The target was dephospho-CoA kinase from an Acidobacteriota bacterium.

Target sequence: MGRVVLTGGIATGKSYVLDRFTALGVPTLDADHLAHDAQAPGGPAWQAIRDYFGAEMFDERGYLDRPKLGALVFADAQAIATLNRLVHPHVRAAITTWFANLAPPTRFGVVAIPLFYEVPRTEVFDHVIVTTCQASRQLARVVARGLTEPQAQLRIDAQLTTAVKVQRADDVIWTDGTHADTDHQVEALWGALSAVTSWATRRAPNTAPRRS

Starting minibinder sequence: MSFFEKLKEVLKEAISILDKSDDDSDFSISYWFMELWNIVKKEWKKVNGDDEEPTYEDMRKAWIEIYGE

In silico complex, binder last:
Amino acid sequence: MGRVVLTGGIATGKSYVLDRFTALGVPTLDADHLAHDAQAPGGPAWQAIRDYFGAEMFDERGYLDRPKLGALVFADAQAIATLNRLVHPHVRAAITTWFANLAPPTRFGVVAIPLFYEVPRTEVFDHVIVTTCQASRQLARVVARGLTEPQAQLRIDAQLTTAVKVQRADDVIWTDGTHADTDHQVEALWGALSAVTSWATRRAPNTAPRRS
Amino acid sequence: MSFFEKLKEVLKEAISILDKSDDDSDFSISYWFMELWNIVKKEWKKVNGDDEEPTYEDMRKAWIEIYGE
Repeated sequence: MGRVVLTGGIATGKSYVLDRFTALGVPTLDADHLAHDAQAPGGPAWQAIRDYFGAEMFDERGYLDRPKLGALVFADAQAIATLNRLVHPHVRAAITTWFANLAPPTRFGVVAIPLFYEVPRTEVFDHVIVTTCQASRQLARVVARGLTEPQAQLRIDAQLTTAVKVQRADDVIWTDGTHADTDHQVEALWGALSAVTSWATRRAPNTAPRRS
Repeated sequence: MSFFEKLKEVLKEAISILDKSDDDSDFSISYWFMELWNIVKKEWKKVNGDDEEPTYEDMRKAWIEIYGE
């Protein structure tokens, strides 16, 4: 069973590419949904978060209140690390279980992890796909979300550069062209990954997974 | 403009950037704060240079004033 990660910078087409793998019959998982669900009411991390941060950090719906939590986050340099420590084991376990439950004729599964290179991880993956596009295209896409060009550039610059991500990736999907151009790349990669008979697995470094 | 007044404006802008630029997918709240901090550092460097980086306490004061206690 191939354990494939899909990642990429803001506005590089990750969601579109993930959807295309789904449309080809590839099992897909969005890790941000797992983290959100783990922290939500009824989620596996909810009570531990509430016990540590206090009931006053939550809104009337039982979700963490970002304005309230921010006052604590900036009072305690370890608060973000603690929140991650409470949530991450559940996300990791969910990803591990999800891959373990995949069965024939499934050849590989794809997990979308937006900040894969930016955030330390200990999960084991076989292959990393990066979505990317030209800097001007990425900027235009972020501007289209309602930002000025300087604001959009700040948002892009807050993440690791496209060059670093592309250098570390096992495969790259360029989303500069038409949807048909992207679809062709996804289909070609799907064919190549479906033909793999033996996966080489590399343990993630302490801070980031990589393949050189 | 004073150090603190600049920091409040930078922080307000960073919040606005994240709120406008994120798609409909829910984002992990810890990742949201990590990205917020990265944006604040980048913008602060542009408007104030490398000296006098905001501390966690500076950020806390600015945050509380923006949202109230």

All structures and binding changes here were computed by a model assessing predicted interfaces, and none was measured.

## Trial 1

Two swaps were made in helix 2 of the starting binder, Phe33 to Met and Ile39 to Met. Phe33 had nestled among target Arg66, Leu69, Gly70, Val73, Phe74 and Ile80, while Ile39 had only grazed target Leu154, Arg155 and Ala158.

The pair was predicted to be deleterious. Met39 leaned on Leu154 and Arg155, but Met33 reached only Gly70, and binder Trp37 lost target Phe74. A thin, flexible chain probably filled this largely hydrophobic hollow less well than a ring.

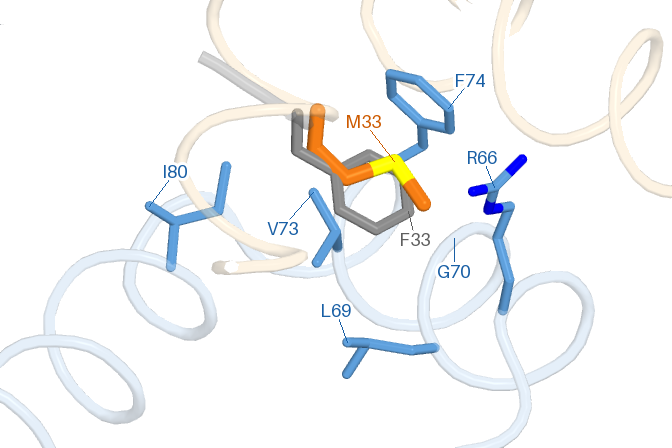
Phe33 to Met near target Leu69, Gly70, Val73, Phe74 and Ile80, with the old side chain gray, the new one orange and target residues blue. Throughout, dashed lines are the polar contacts of just the one model drawn; only those that persist from model to model count as bonds in the text.

## Trial 2

Binder Asp19 went to Trp and Trp63 to His. Asp19, in helix 1, had formed a salt bridge with target Arg66. Trp63, in helix 3, had hydrogen-bonded to the backbone of target Pro67 and lain against Pro67, Gly70, Ala71 and Phe74.

The result was predicted to be strongly deleterious, and the binder could not be placed reliably. Losing the charge pair, shrinking the large ring, or both could have been responsible.

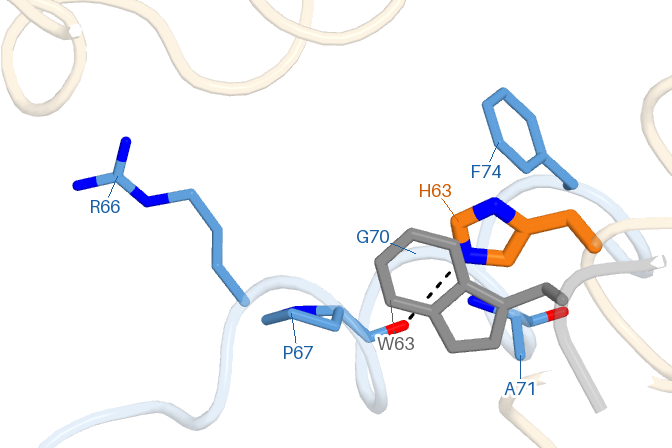
Trp63 to His beside target Arg66, Pro67, Gly70, Ala71 and Phe74.

## Trial 3

This trial combined binder Trp32 to Tyr with Trp63 to Glu. Trp32, in helix 2, had rested on target Arg66, and Trp63 had covered the target patch from Pro67 to Phe74.

A strongly deleterious effect was predicted, again with no trustworthy binding orientation. Glutamate seemed a poor fit for that nonpolar patch and could not donate the backbone hydrogen bond, though its effect was not isolated.

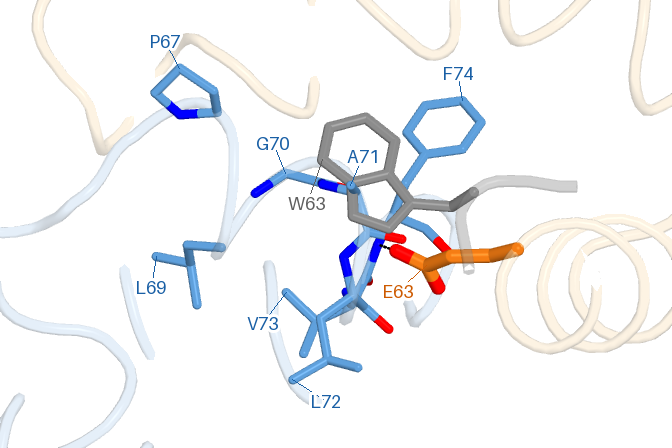
Trp63 to Glu with target Pro67, Gly70, Ala71, Phe74 and their neighbors.

## Trial 4

Binder Ser30 to Ala was paired with Trp32 to Tyr. Ser30, in helix 2, had touched target Ile80 and Leu83 and hydrogen-bonded to Asn84, while Trp32 had lain along target Arg66.

These swaps were predicted to be deleterious, and the starting design remained the running best. Tyr32 kept Arg66, whereas Ala30 touched only Leu83. Binder Asp23 gained a salt bridge to target Arg145, and binder Ile29 reached Leu83. The changed fit at position 30 was a possible cause, but the contacts did not settle it.

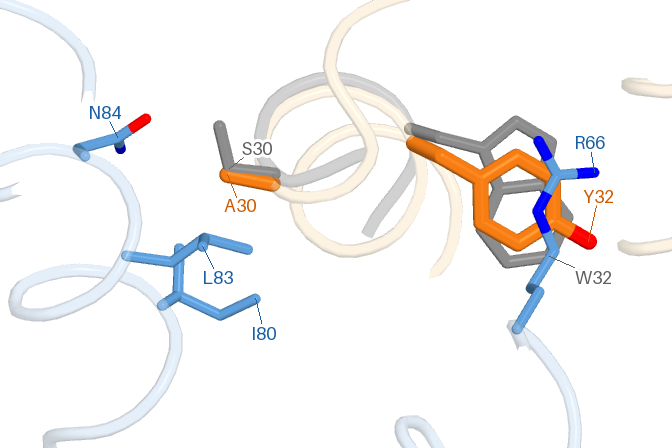
Ser30 to Ala and Trp32 to Tyr near target Arg66, Ile80, Leu83 and Asn84.

## Trial 5

The binder swaps were Phe33 to Met and Tyr67 to Trp. Phe33 had filled the hollow around target Leu69, Val73 and Phe74, and Tyr67, in helix 3, had sat on target Pro67.

Together they were predicted to be deleterious. Trp67 stayed on Pro67, and Met33 touched Gly70, Phe74 and Ile80 but missed Arg66, Leu69 and Val73. Binder Tyr31 also lost a hydrogen bond to target Arg121, and binder Asp24 approached the like-charged target Asp32. As in trial 1, methionine appeared to underfill the hollow.

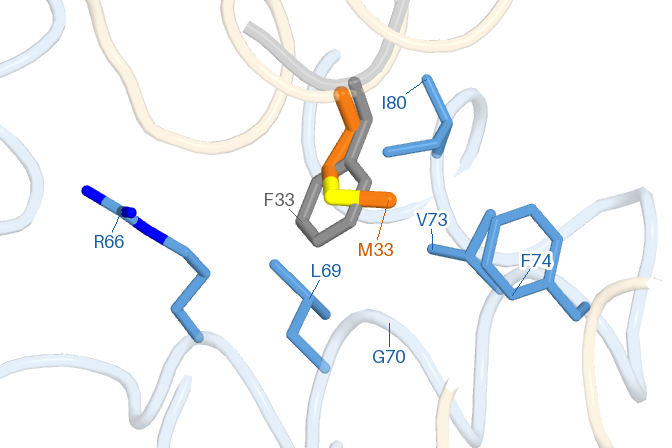
Phe33 to Met among target Arg66, Leu69, Gly70, Val73, Phe74 and Ile80.

## Trial 6

Binder Lys42 became Gly and Met59 became Lys. Lys42, in helix 2, had contacted target Asp157, and Met59, in helix 3, had pressed against target Phe74.

The combination was predicted to be beneficial and became the running best. Gly42 merely brushed target Leu154, while Lys59 lay across Phe74 and Ala75. Binder Leu11 and Val40 also reached Phe74 as Tyr56 and Arg60 left it, and binder Asp23 paired with target Arg145. Lysine's hydrocarbon stem can pack while its charge stays in water, and repacking around Phe74 may have helped, but neither swap could be credited alone.

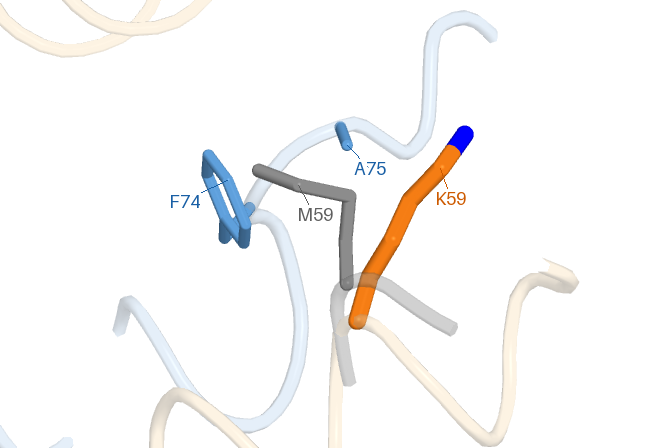
Met59 to Lys against target Phe74 and Ala75.

## Trial 7

On the new running best, binder Ile29 went to Met and Trp32 to Tyr. Ile29, in helix 2, had contacted target Leu64, Arg66 and Leu69, and Trp32 had contacted Arg66.

The prediction was neutral, so neither swap was kept. Both new side chains held the same partners, although binder Phe33 slipped off Arg66. Similar chemistry apparently sufficed, which hinted that Tyr32 had not been the main problem in trials 3 and 4.

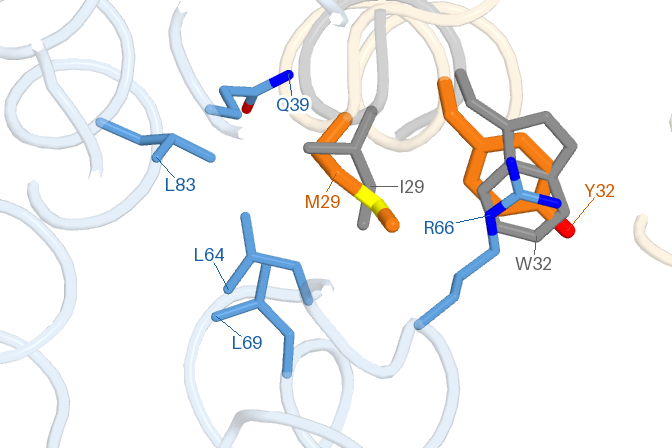
Ile29 to Met and Trp32 to Tyr around target Leu64, Arg66 and Leu69.

## Trial 8

Both swaps fell in binder helix 2, Ser30 to Gly and Glu35 to Leu. Ser30 had touched target Leu83 and hydrogen-bonded to Asn84. Glu35 had rested on target Leu115, with a salt bridge to Arg155 and a hydrogen bond to Gln159.

This pair was predicted to be beneficial, and both swaps joined the running best. Gly30 made only faint contact, and Leu35 settled against Leu115 and Ala158. In the preceding binder loop, Ser25 reached target His36, Phe27 reached Leu115, and Ser28 hydrogen-bonded to His88. Some binder contacts with target Arg145 and Arg155 disappeared.

Leucine plausibly suited its nonpolar neighbors, and glycine may have let the loop settle closer, but the two effects could not be separated. Since Gly30 also gave up the Asn84 hydrogen bond, that loss alone was an unconvincing explanation for trial 4.

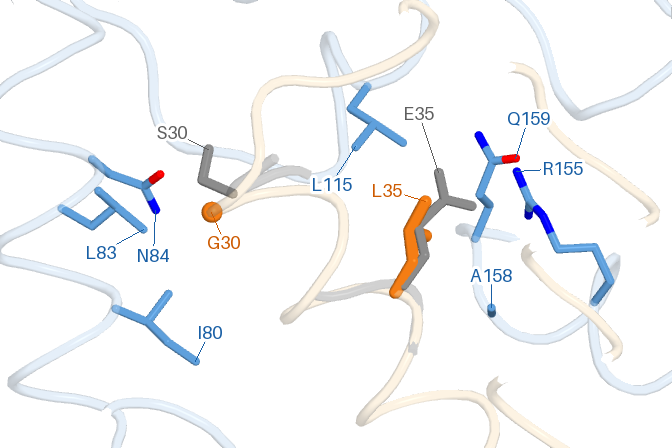
Glu35 to Leu and Ser30 to Gly with target Leu83, Asn84, Leu115, Arg155, Ala158 and Gln159.

## Trial 9

In binder helix 3, Tyr56 went to Glu and Tyr67 to Met. Tyr56 had lain on target Ala75 and Asp76, and Tyr67 on target Pro67.

No clear change followed: the swaps were predicted to be neutral and were dropped. Glu56 only skimmed Phe74, while Met67 kept Pro67. Binder Arg60 and Trp63 gained packing as Ser28 and Ile29 lost hydrogen bonds. Neither tyrosine ring seemed essential.

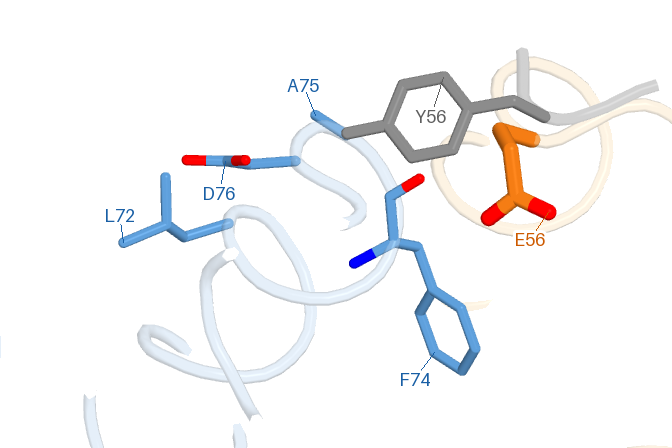
Tyr56 to Glu near target Phe74, Ala75 and Asp76.

## Trial 10

Binder Asp22 to Ser accompanied Trp37 to Arg. Asp22, in the loop after helix 1, had formed a salt bridge with target Arg155. Trp37, in helix 2, had rested against target Phe74 and Ala75.

The net effect was predicted to be neutral, leaving the running best unchanged. Ser22 had no lasting partner, and binder Asp24, Ser25 and Ser28 lost contacts. Arg37 hydrogen-bonded to the Phe74 backbone and stretched along Phe74, Ala77 and Ile80, which may have offset the losses.

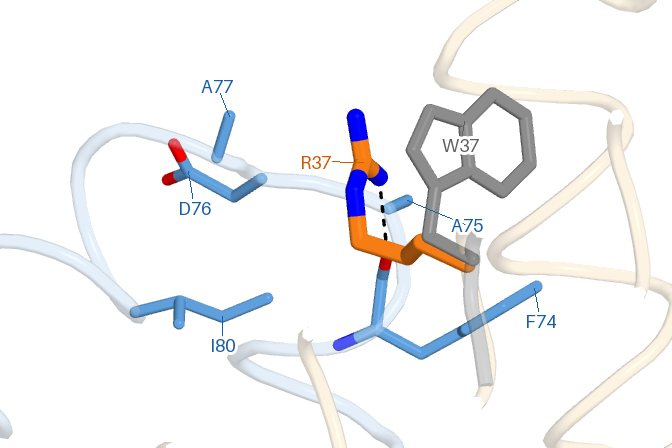
Trp37 to Arg beside target Phe74, Ala75, Ala77 and Ile80.

## Trial 11

Binder Gly30 was swapped to Val and Trp63 to Met. Gly30 had grazed target Ile80, Leu83 and Asn84, and Trp63 had spanned target Pro67, Gly70, Ala71 and Phe74, hydrogen-bonding to the Pro67 backbone.

A deleterious outcome was predicted. Val30 only brushed Asn84, and Met63 retained just Ala71. Despite gains at binder Tyr31 and Met34, Ile17 and Asp24 lost contacts. Like His and Glu, Met probably could not replace tryptophan's broad face, although valine may have shared the blame.

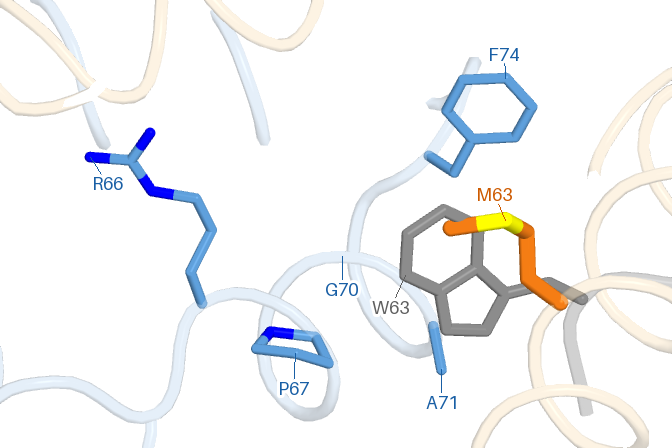
Trp63 to Met with target Arg66, Pro67, Gly70, Ala71 and Phe74.

## Trial 12

In binder helix 1, Leu11 went to Val and Ile17 to Tyr. Leu11 had touched target Phe74, and Ile17 had been tucked among target Leu147, Gln151, Leu154 and Arg155.

The swaps were predicted to be strongly deleterious, and the binder shifted on the target. Val11 still met Phe74, but Tyr17 left the old site and made a backbone hydrogen bond with target Arg66. Binder Glu13, Lys20 and Ser21 lost their holds on target Gln151, Leu147 and Arg145, respectively. Tyrosine was probably too bulky for the isoleucine's niche.

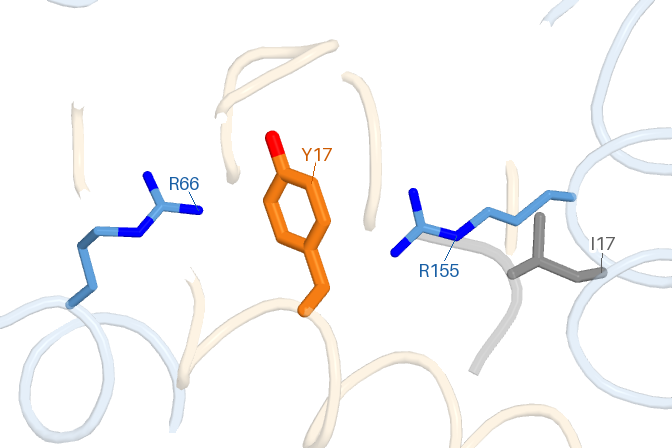
Ile17 to Tyr with target Arg66 and Arg155, the old binder superimposed on the new pose.

## Trial 13

This trial took binder Gly30 to Val and Phe33 to Lys. Gly30 had sat lightly by target Ile80, Leu83 and Asn84, and Phe33 had occupied the hollow lined by target Leu69, Val73 and Phe74.

The model predicted a strongly deleterious effect and found no dependable arrangement of the complex. Burying a charge in that hollow, near target Arg66, would probably be costly. Valine, present in both this trial and trial 11, may have added crowding.

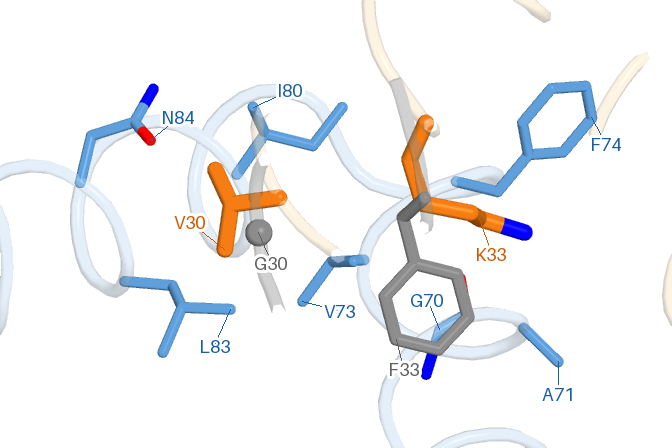
Phe33 to Lys and Gly30 to Val near target Val73, Phe74, Ile80, Leu83 and Asn84.

## Trial 14

Binder Leu18 became Asn and Tyr31 became Phe. Leu18, in helix 1, had scarcely reached target Arg155, while Tyr31, in helix 2, had lain among target Asn84, His88, Leu115 and Val119.

This change was predicted to be deleterious. Asn18 stayed marginal, and Phe31 kept its other partners but lost Asn84. Binder Asp24, Ser25 and Phe27 gave up contacts, with some gains nearby. The tyrosine hydroxyl may have suited this partly polar site, though asparagine could also have weakened helix 1.

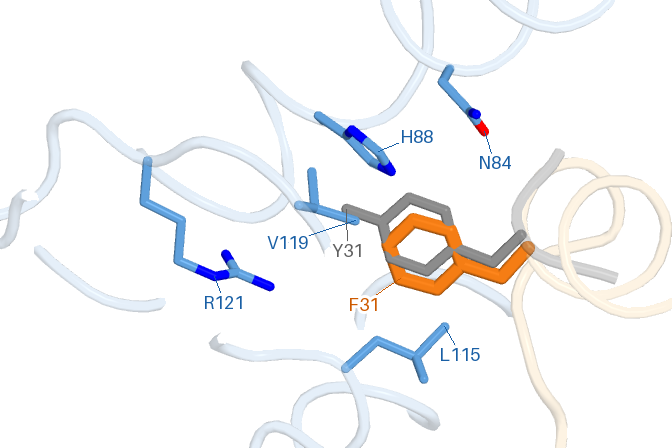
Tyr31 to Phe among target Asn84, His88, Leu115, Val119 and Arg121.

## Trial 15

The swaps were Leu35 to Tyr and Lys46 to Trp, both in binder helix 2. Leu35 had contacted target Leu115 and Ala158, and Lys46 had contacted target Leu154.

They were predicted to be strongly deleterious. Tyr35 kept both partners and added Arg155, Trp46 found no stable contact, and binder Ser25 left target His36. These modest changes did not explain so large a drop, though crowding by the bigger rings was possible.

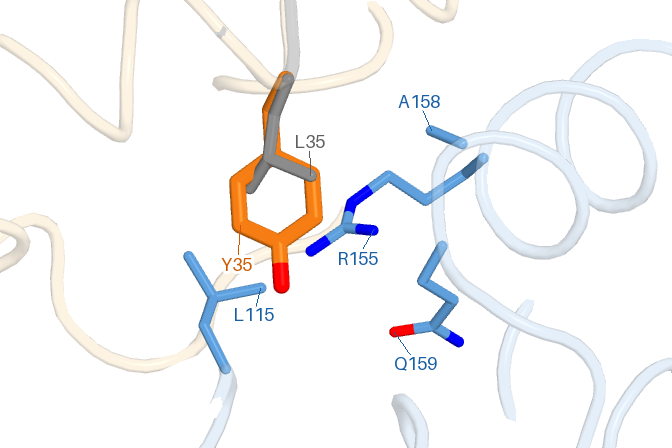
Leu35 to Tyr near target Leu115, Arg155, Ala158 and Gln159.

## Trial 16

Binder Leu18 went to Ile and Ile64 to Lys. Leu18 had only skirted target Arg155, and Ile64, in helix 3, had touched target Ala71.

Predicted to be neutral, the pair was not kept. Ile18 had no consistent contact, Lys64 still met Ala71, and binder Ile39 lost target Leu154 and Ala158. Both swapped positions appeared peripheral enough to accept these substitutions.

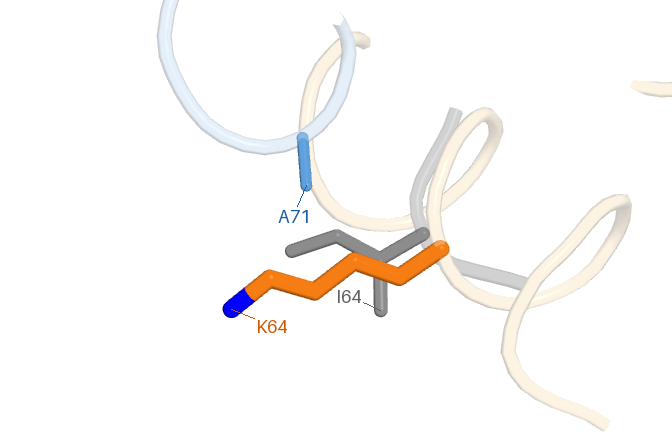
Ile64 to Lys beside target Ala71.

## The resulting design

The overall best came from trial 8 and carried Ser30 to Gly, Glu35 to Leu, Lys42 to Gly and Met59 to Lys. It was predicted to bind far better than the starting design, with a confidently modelled interface.

Final sequence: MSFFEKLKEVLKEAISILDKSDDDSDFSIGYWFMLLWNIVKGEWKKVNGDDEEPTYEDKRKAWIEIYGE

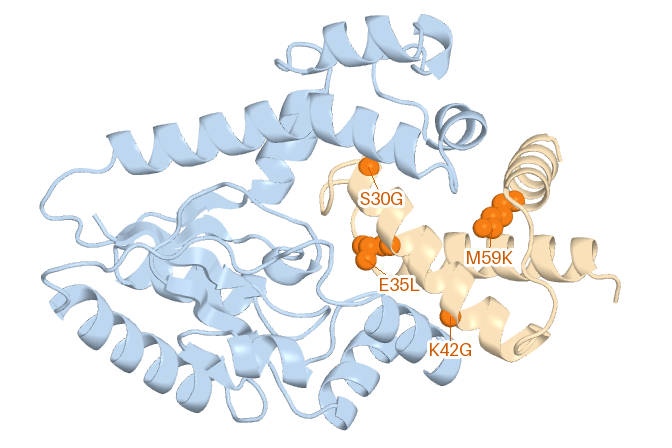
The whole final complex, with the target pale blue, the binder pale orange and side chains that differ from the start as orange spheres.

## What this target wants

Every swap was tested in a pair, so these preferences were inferred. The predictions favored large aromatics on the target surface from Pro67 to Phe74: binder Phe33 in the hollow, and Trp63 covering the small residues while hydrogen-bonding to the backbone. Every trial that replaced either fared worse.

They also favored a compact hydrophobe at binder position 17 beside target Leu147 and Leu154, Tyr31 between target Asn84 and Leu115, and Leu35 against target Leu115 and Ala158. Gly30 was favored over Ala or Val, and Lys59 on target Phe74 was favored together with Gly42. Binder aspartates paired with target Arg66 and Arg155, although not every salt bridge appeared necessary. Binder positions 29, 32, 37, 56, 64 and 67 seemed more tolerant.

The predictions argued against charged or smaller side chains at binder positions 33 and 63, added bulk at 17 and 30, and the combination of large rings at 35 and 46.